# An antibody Fv against a Serratia RNase A-like domain

A tryptophan on a helix is the landmark of this site on an RNase A-like domain-containing protein from Serratia. Structures and binding changes alike come from computation, not measurement.

Target: MHGAKAKEELAARLKSTEHLVRKPNAVSSFSNINLAEASISNALKVNKEWIKLWAAGQPRHNLVIAYDTGKVIGYTLFRGSDKLVNATKVKVVLKYETYNGKSYYILTAFPEV

Starting Fv: VH: DVQLQESGPSLVKPSQTLSLTCSVTGDTFFLEEWSWIRKFPGNRLEYMGFVKSDGKTGYNPSLKSRISITRDTSKNQYYLDLNSVTTEDTATYYCANGIGDYWGQGTLVTVSA VL: DIVLTQSPATLSVTPGNSVSLSCRASQSVIIFLHWYQQKSHESPRLLIKYVRQLQSGIPSRFSGSGSGTDFTLSINSVETEDFGMYFCQQDKSWPVTFGGGTKLEIK

Co-folded model of the target and the binder:
């Protein structure tokens, strides 16, 4: 995805929220699916011990893990700006599924500056 | 972000029911749990209970059957009812989300004859 | 109920110095231990989740450590805006409980 098209998509997402009572200050997107998958996989790997301890406690709340990849994996557009900001961090939100009792899954993931 | 605001009476007589409302605005899409916490004179905090988006509740046993937490998702409002209050229920009451990512400003409720 | 015992009850410090605040649980809470700050006339503010996960917007001079029953909140080079109450909270076992707090005040 070229920078001009990525900016257009993110600007459209920001505009789509203009009417909300609480509107986000920024939106972001991964540069491509390969970077998304790699950065998410690395975040899980680096945080493996934390995830294991969290899951063992049958948690009531989601776990947010983060990883700074050290390289550009996506872009953020802030409300009021016309420039994309490089994002090098990934956040991954994990949900514990009490129905299974021993498992969790990725609820969402996104890049962050 | 998310904003919470408590509202209700600041003075309640003993034996009456204390009723408070938490009004929530902002991006609440991934927020699944809403809770009430109170702070007594002397800085002691007590977690009172929660209601989840699916309607499931959990109440602190110290409050036994006196507490009810309900919701109106169409208004994005969450309610605390505490029955049969005594002067020992005098506290600042807060609503919060999840572990405590977002808190209301708090409202002081005095129970006095 | 799990009792969280915070010590000291009051900690006087000159800005620029570092401090450590203790929270001890009556039973293991694994990593289900969180830290809050509450300044005068404000609502509690979540600083740290799961022992060591610093929340967005919280200065890096705050850090947490420990596991099981013994936990520490550390503030490196205390600043004037850091004075106030600090509470630990566990959500490993129902009901959720809070520590009695540590008051951080200017020396």
């Amino acid at each position: 995805m070229h920078g001009a098209k990525a900016k257009e998509e993110l600007a459209a997402r920001l505009k789509s929220t203009e009417h909300l009572v609480r509107k986000p200050n920024a939106v972001s997107s991964f540069s491509n699916i390969n970077l998304a998958e790699a950065s998410i996989s690395n975040a899980l790997k680096v945080n493996k011990e934390w995830i294991k301890l969290w899951a063992a406690g049958q948690p009531r709340h989601n776990l947010v893990i983060a990883y700074d990849t050290g390289k550009v994996i996506g872009y953020t557009l802030f409300r009021g700006s016309d420039k994309l900001v490089n994002a090098t961090k990934v956040k991954v939100v994990l949900k514990y599924e009490t129905y299974n009792g021993k498992s969790y899954y990725i609820l969402t993931a996104f890049p962050e500056v | 972000d998310v904003q919470l605001q408590e509202s209700g009476p600041s003075l309640v007589k003993p034996s009456q029911t204390l009723s408070l409302t938490c009004s929530v605005t902002g991006d609440t899409f991934f927020l699944e749990e809403w809770s009430w916490i109170r702070k007594f004179p002397g800085n002691r905090l007590e977690y009172m209970g929660f209601v989840k988006s699916d309607g499931k509740t959990g109440y602190n046993p110290s409050l036994k059957s006196r507490i009810s937490i309900t919701r109106d998702t169409s208004k994005n409002q969450y309610y605390l009812d505490l029955n049969s209050v005594t002067t020992e229920d005098t506290a600042t009451y807060y609503c919060a989300n999840g572990i405590g990512d977002y808190w209301g400003q708090g409202t002081l409720v005095t129970v006095s004859a | 109920d799990i009792v969280l015992t915070q010590s000291p009850a009051t900690l006087s410090v000159t800005p620029g110095n570092s401090v450590s605040l203790s929270c001890r649980a009556s039973q293991s809470v694994i990593i289900f231990l969180h830290w809050y700050q509450q300044k005068s006339h404000e609502s509690p503010r979540l600083l740290i989740k799961y022992v060591r996960q610093l929340q967005s917007g919280i200065p890096s001079r705050f850090s947490g450590s420990g596991s099981g029953t013994d936990f520490t909140l550390s503030i490196n080079s205390v600043e004037t805006e850091d004075f106030g109450m600090y509470f630990c909270q566990q959500d490993k076992s129902w009901p959720v409980t809070f520590g009695g707090g540590t008051k951080l005040e200017i020396k």

Numbering is sequential along each chain. Binder residues are called heavy or light, and all others are the target's. Each candidate is made from the reference, the best design so far, and only improvements carry forward.

## The CDR1 loops

Would light I30Q/I31L be preferred over the reference for engaging the target?

Result: No, the reference is predicted to bind better. Both CDR1 isoleucines lie against target L53, and light I31 also meets W54. The candidate cannot be placed reliably, so contacts offer no explanation.

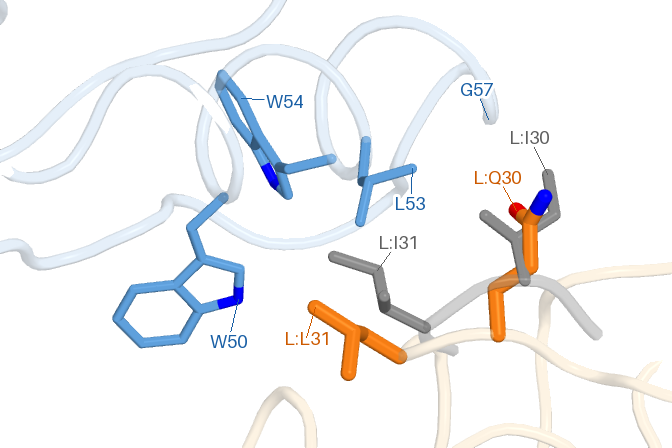
Light I30Q/I31L near target L53 and W54, with old side chains gray, new ones orange and target residues blue. These views use one predicted model apiece and draw its polar contacts as dashes; the text counts only contacts that most of the models share.

Is the effect of heavy G26Q on affinity positive, negative or null?

Result: Roughly null, as predicted. The glycine grazes target R22, while glutamine finds no lasting partner. A salt bridge appears between light D91 and target R60 without evident benefit.

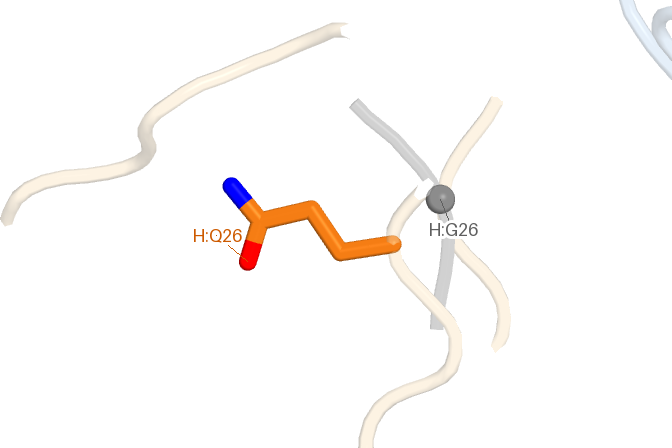
Heavy G26Q, with the old binder overlaid on the new pose and no target residue close enough to draw.

How does heavy D27N change affinity?

Result: Predicted affinity hardly moves. Aspartate only brushes target R22, and neutral asparagine makes no stable contact, suggesting that this charge contributes little.

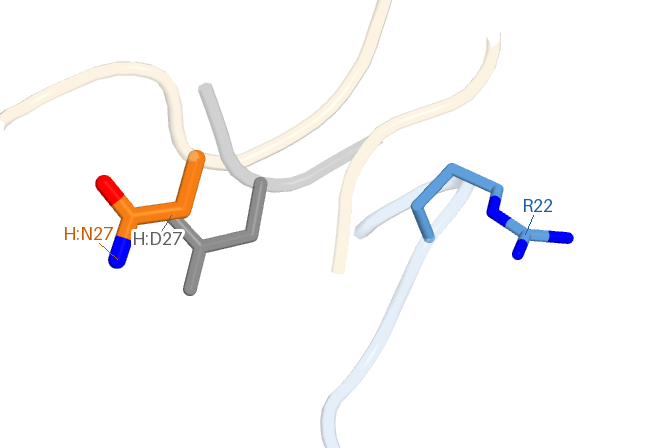
Heavy D27N near target R22.

## Along the target strand

Does heavy I99S with light Q53E give the target a stronger partner?

Result: Yes, a stronger one by prediction, and it becomes the reference. In CDR3, heavy S99 packs against target H61 as isoleucine did. In CDR2, light E53 keeps the hydrogen bond to the target V64 backbone and adds packing there.

The pose shifts: light Y50 gains packing and a backbone hydrogen bond at target H61, and heavy D1 bonds to the R22 backbone. Neither mutation can be credited alone.

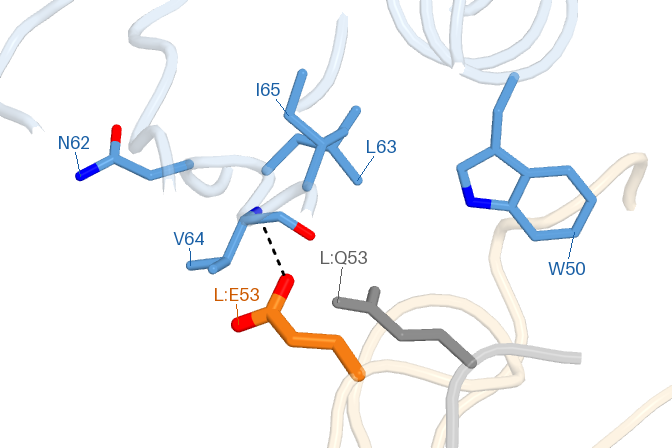
Light Q53E beside target N62, L63 and V64.

Would light Y50F be preferred over the reference?

Result: No, they are predicted to bind about equally. Phenylalanine preserves this CDR2 ring's packing against target W54, H61 and L63. The hydrogen bond to the H61 backbone goes, so the hydroxyl seems dispensable.

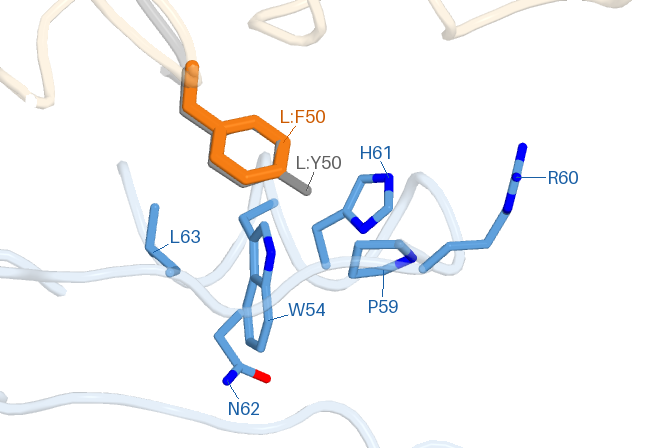
Light Y50F among target W54, H61 and L63.

Is the effect of heavy E33Q with light R52L positive, negative or null?

Result: Negative for predicted affinity. Neutralizing heavy E33 in CDR1 removes its salt bridge to target R60. In CDR2, light L52 still rests on target W50 but cannot supply arginine's hydrogen bond to N47. Either loss could matter.

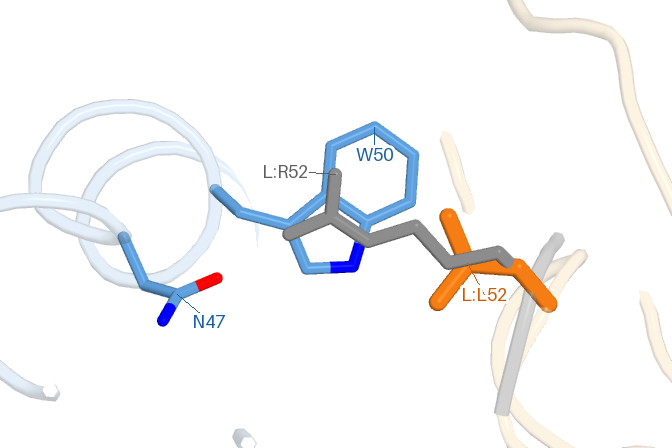
Light R52L beside target N47 and W50.

## The helix and adjoining loop

How does heavy F30D with light F32H change affinity?

Result: It raises predicted affinity, making this the reference. Light H32 keeps phenylalanine's packing on target W54, G57 and P59, and its polar ring adds a hydrogen bond to the W54 backbone. Light K92 also gains contact with target G57. Heavy position 30, in CDR1, has no consistent contact either way, though its contribution is not separated out.

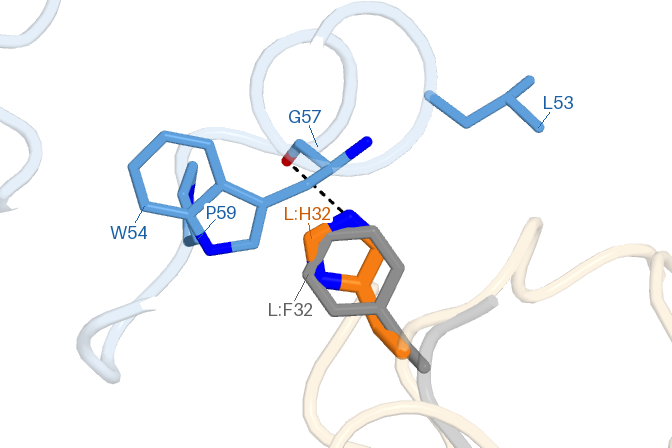
Light F32H against target W54, G57 and P59.

Does heavy G98D with light R52G make a stronger partner?

Result: No, a far weaker one in the prediction. Light G52 gives up arginine's packing on target W50. Heavy D98 in CDR3, like glycine, scarcely reaches target H61, and heavy S99 loses its packing there. Light K49 gains a bond to the target N62 backbone, but uncovering W50 or introducing the charge may cost more.

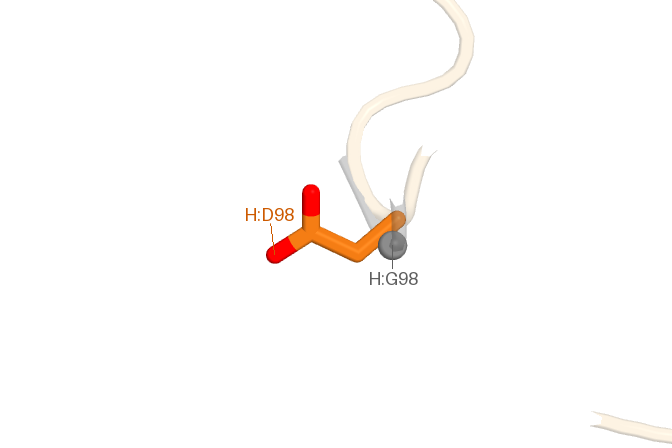
Heavy G98D, with no target residue close enough to draw.

Would light I30T/H34I be preferred over the reference?

Result: No, predicted binding favors the reference. Threonine still meets target L53, and light I34, also in CDR1, packs on H61, which histidine only skimmed. Light H32 and heavy D1 gain contacts too, so the contacts do not explain the decline.

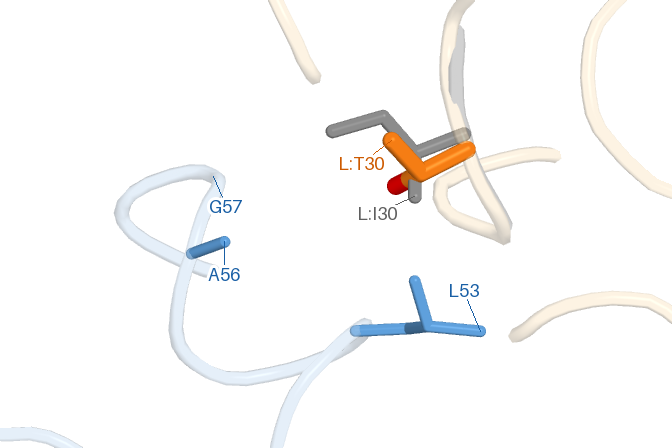
Light I30T near target L53, A56 and G57.

Is the effect of heavy G98A with light Y50R positive, negative or null?

Result: Strongly negative for predicted affinity. Arginine keeps target L63 and bonds to the N62 backbone but abandons W54 and H61. Heavy A98 merely grazes target R60 and H61. The pose shifts, rearranging salt bridges and separating light I30 from target L53. Losing the aromatic ring is a plausible cause, though not isolated here.

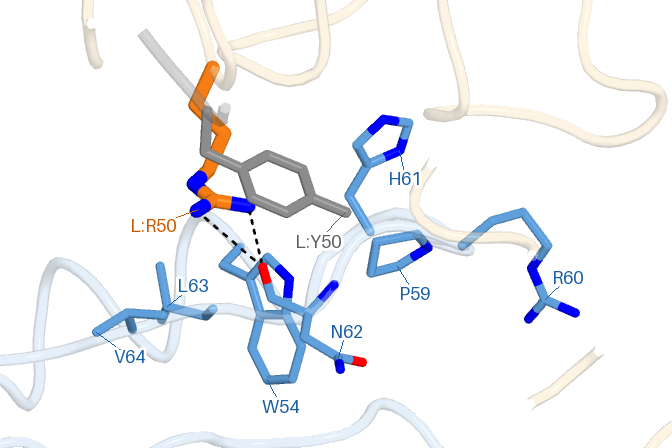
Light Y50R near target W54, H61, N62 and L63.

How does heavy D101E with light H32G change affinity?

Result: Predicted affinity stays about the same. Either acid at this heavy CDR3 position just brushes target R22. Glycine forfeits all of light H32's contacts with target W54, G57 and P59, and heavy E32 loses its salt bridge to K95. The contacts leave this tolerance unexplained.

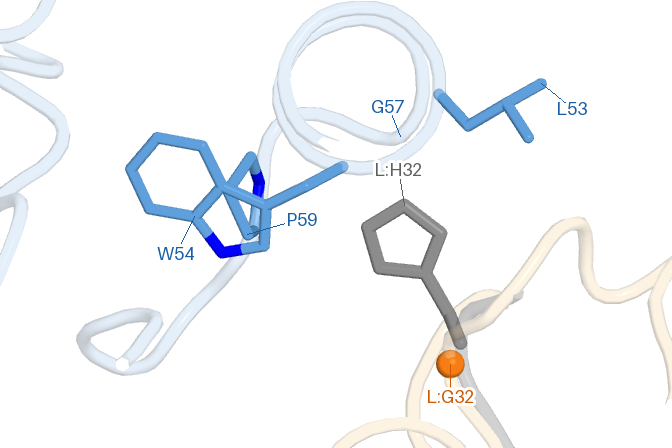
Light H32G near target W54, G57 and P59.

## Around target R60 and H61

Does heavy E33M/S99G make a stronger partner?

Result: No, it is predicted to be much weaker. Uncharged methionine cannot keep the salt bridge to target R60, while heavy G99 trades packing on H61 for a hydrogen bond through its own backbone. Both replacements of heavy E33 accompany declines, suggesting that its charge matters, although neither comes alone.

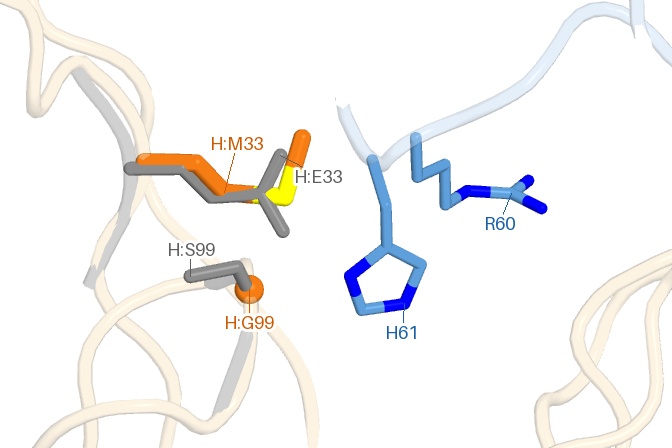
Heavy E33M/S99G near target R60 and H61.

Would light Y50S be preferred over the reference?

Result: No, the reference is predicted to bind far better. Serine only skims target W50, W54 and L63 and loses H61. The links from heavy E32 to target K95 and light K92 to target G57 also disappear. Since phenylalanine is tolerated, the ring's broad surface appears to be what counts.

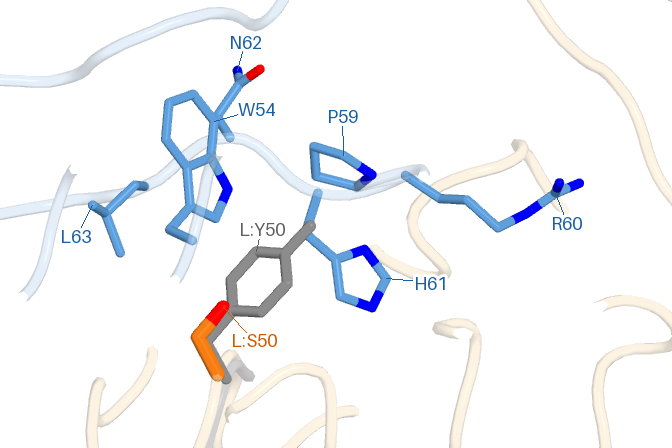
Light Y50S near target W54, H61 and L63.

Is the effect of light Y50R/D91E positive, negative or null?

Result: Negative, by prediction. In CDR3, light E91 keeps aspartate's hydrogen bond to target H61 and turns packing on R60 into a salt bridge. Arginine, however, retains only L63. The pose shifts, and heavy D1 loses target R22. This again fits a need for the ring.

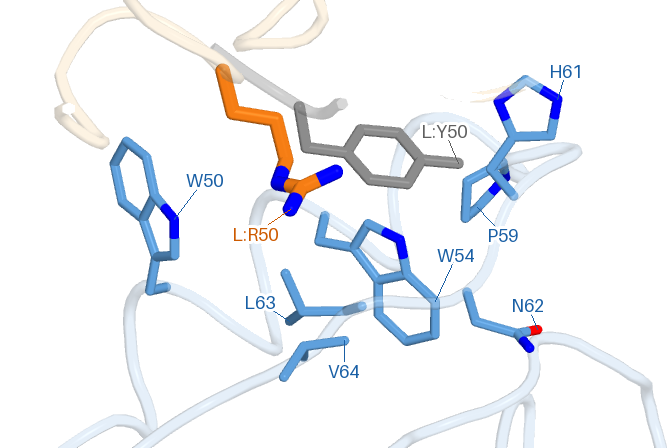
Light Y50R near target W54, H61 and L63.

How does light H32S/K49T change affinity?

Result: It lowers predicted affinity. Serine retains only a glancing contact with target G57, while framework T49 of the light chain packs on H61, which lysine hardly reached. Light E53 swaps its bond to the target V64 backbone for a salt bridge to K91, and heavy S99 leaves H61. With glycine tolerated at light 32, these other changes may matter more than the missing histidine.

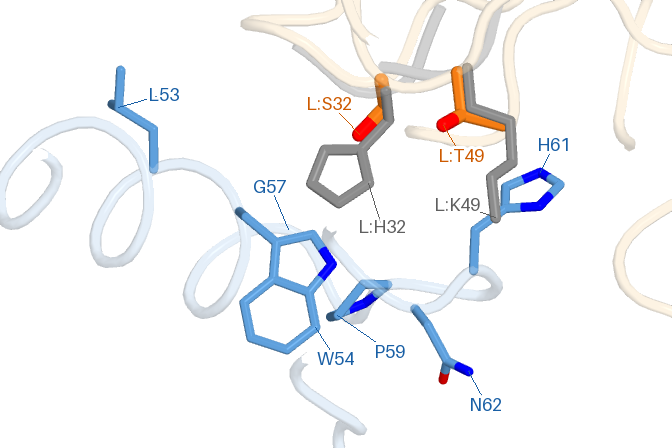
Light H32S/K49T near target W54, G57, H61 and N62.

Does heavy G98L make a stronger partner?

Result: Yes, it is predicted to be stronger and becomes the reference. Leucine, like glycine, makes only slight contact with target H61. Heavy G100 gains a hydrogen bond to target R22, light K49 gains one to the N62 backbone, and heavy D1 packs on L20 instead of R22. Heavy S99 and E32 lose their contacts. Leucine may act indirectly by reshaping heavy CDR3.

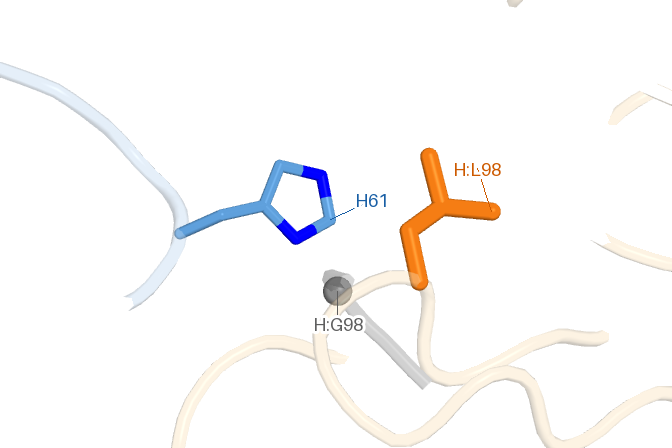
Heavy G98L near target H61.

Would light I30W/E53L be preferred over the reference?

Result: No, the reference is predicted to bind better. Bulky tryptophan contacts target A56 instead of L53. Leucine keeps the packing on V64 but lacks the hydrogen bond to its backbone that glutamine and glutamate both make. Either change could be responsible.

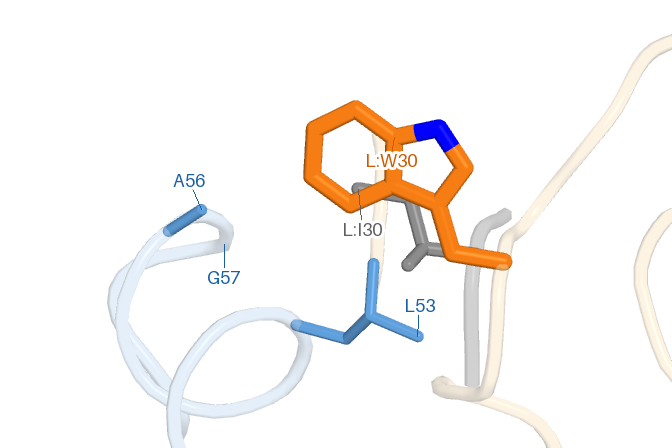
Light I30W near target L53, A56 and G57.

## The whole interface

The best design carries heavy F30D/G98L/I99S and light F32H/Q53E. It is predicted to bind far better than the start, with a confidently modelled interface.

Final Fv: VH: DVQLQESGPSLVKPSQTLSLTCSVTGDTFDLEEWSWIRKFPGNRLEYMGFVKSDGKTGYNPSLKSRISITRDTSKNQYYLDLNSVTTEDTATYYCANLSGDYWGQGTLVTVSA VL: DIVLTQSPATLSVTPGNSVSLSCRASQSVIIHLHWYQQKSHESPRLLIKYVRELQSGIPSRFSGSGSGTDFTLSINSVETEDFGMYFCQQDKSWPVTFGGGTKLEIK

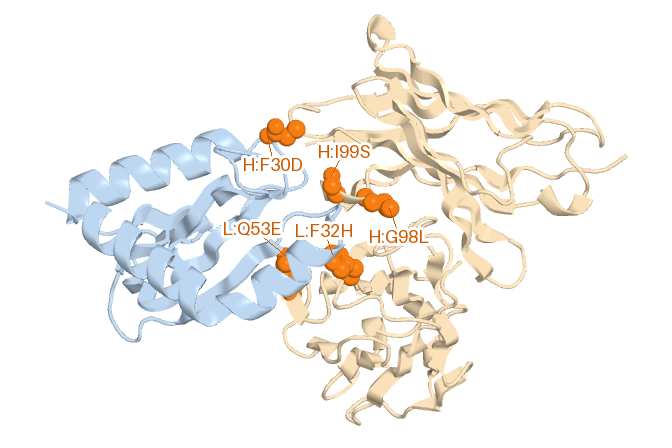
The final complex, with target pale blue, binder pale orange and mutated side chains as orange spheres.

Most clearly, the predictions favor an aromatic ring at light 50, covering target W54, H61 and L63. Around it, they favor isoleucines at light 30 and 31 against the helix, arginine at light 52 over target W50, glutamate at light 53 bonding to the V64 backbone, and heavy E33 paired with R60. These preferences rest on paired mutations and are less certain.

Histidine suits light 32, though it appears dispensable. Leucine is favored at heavy 98 despite little direct contact, while nearby heavy G100, D101 and Y102, together with heavy D1, engage target R22.

The predictions argue against serine or arginine at light 50 and, more tentatively, against neutralizing heavy E33, removing the light R52 side chain or placing a nonpolar residue at light 53.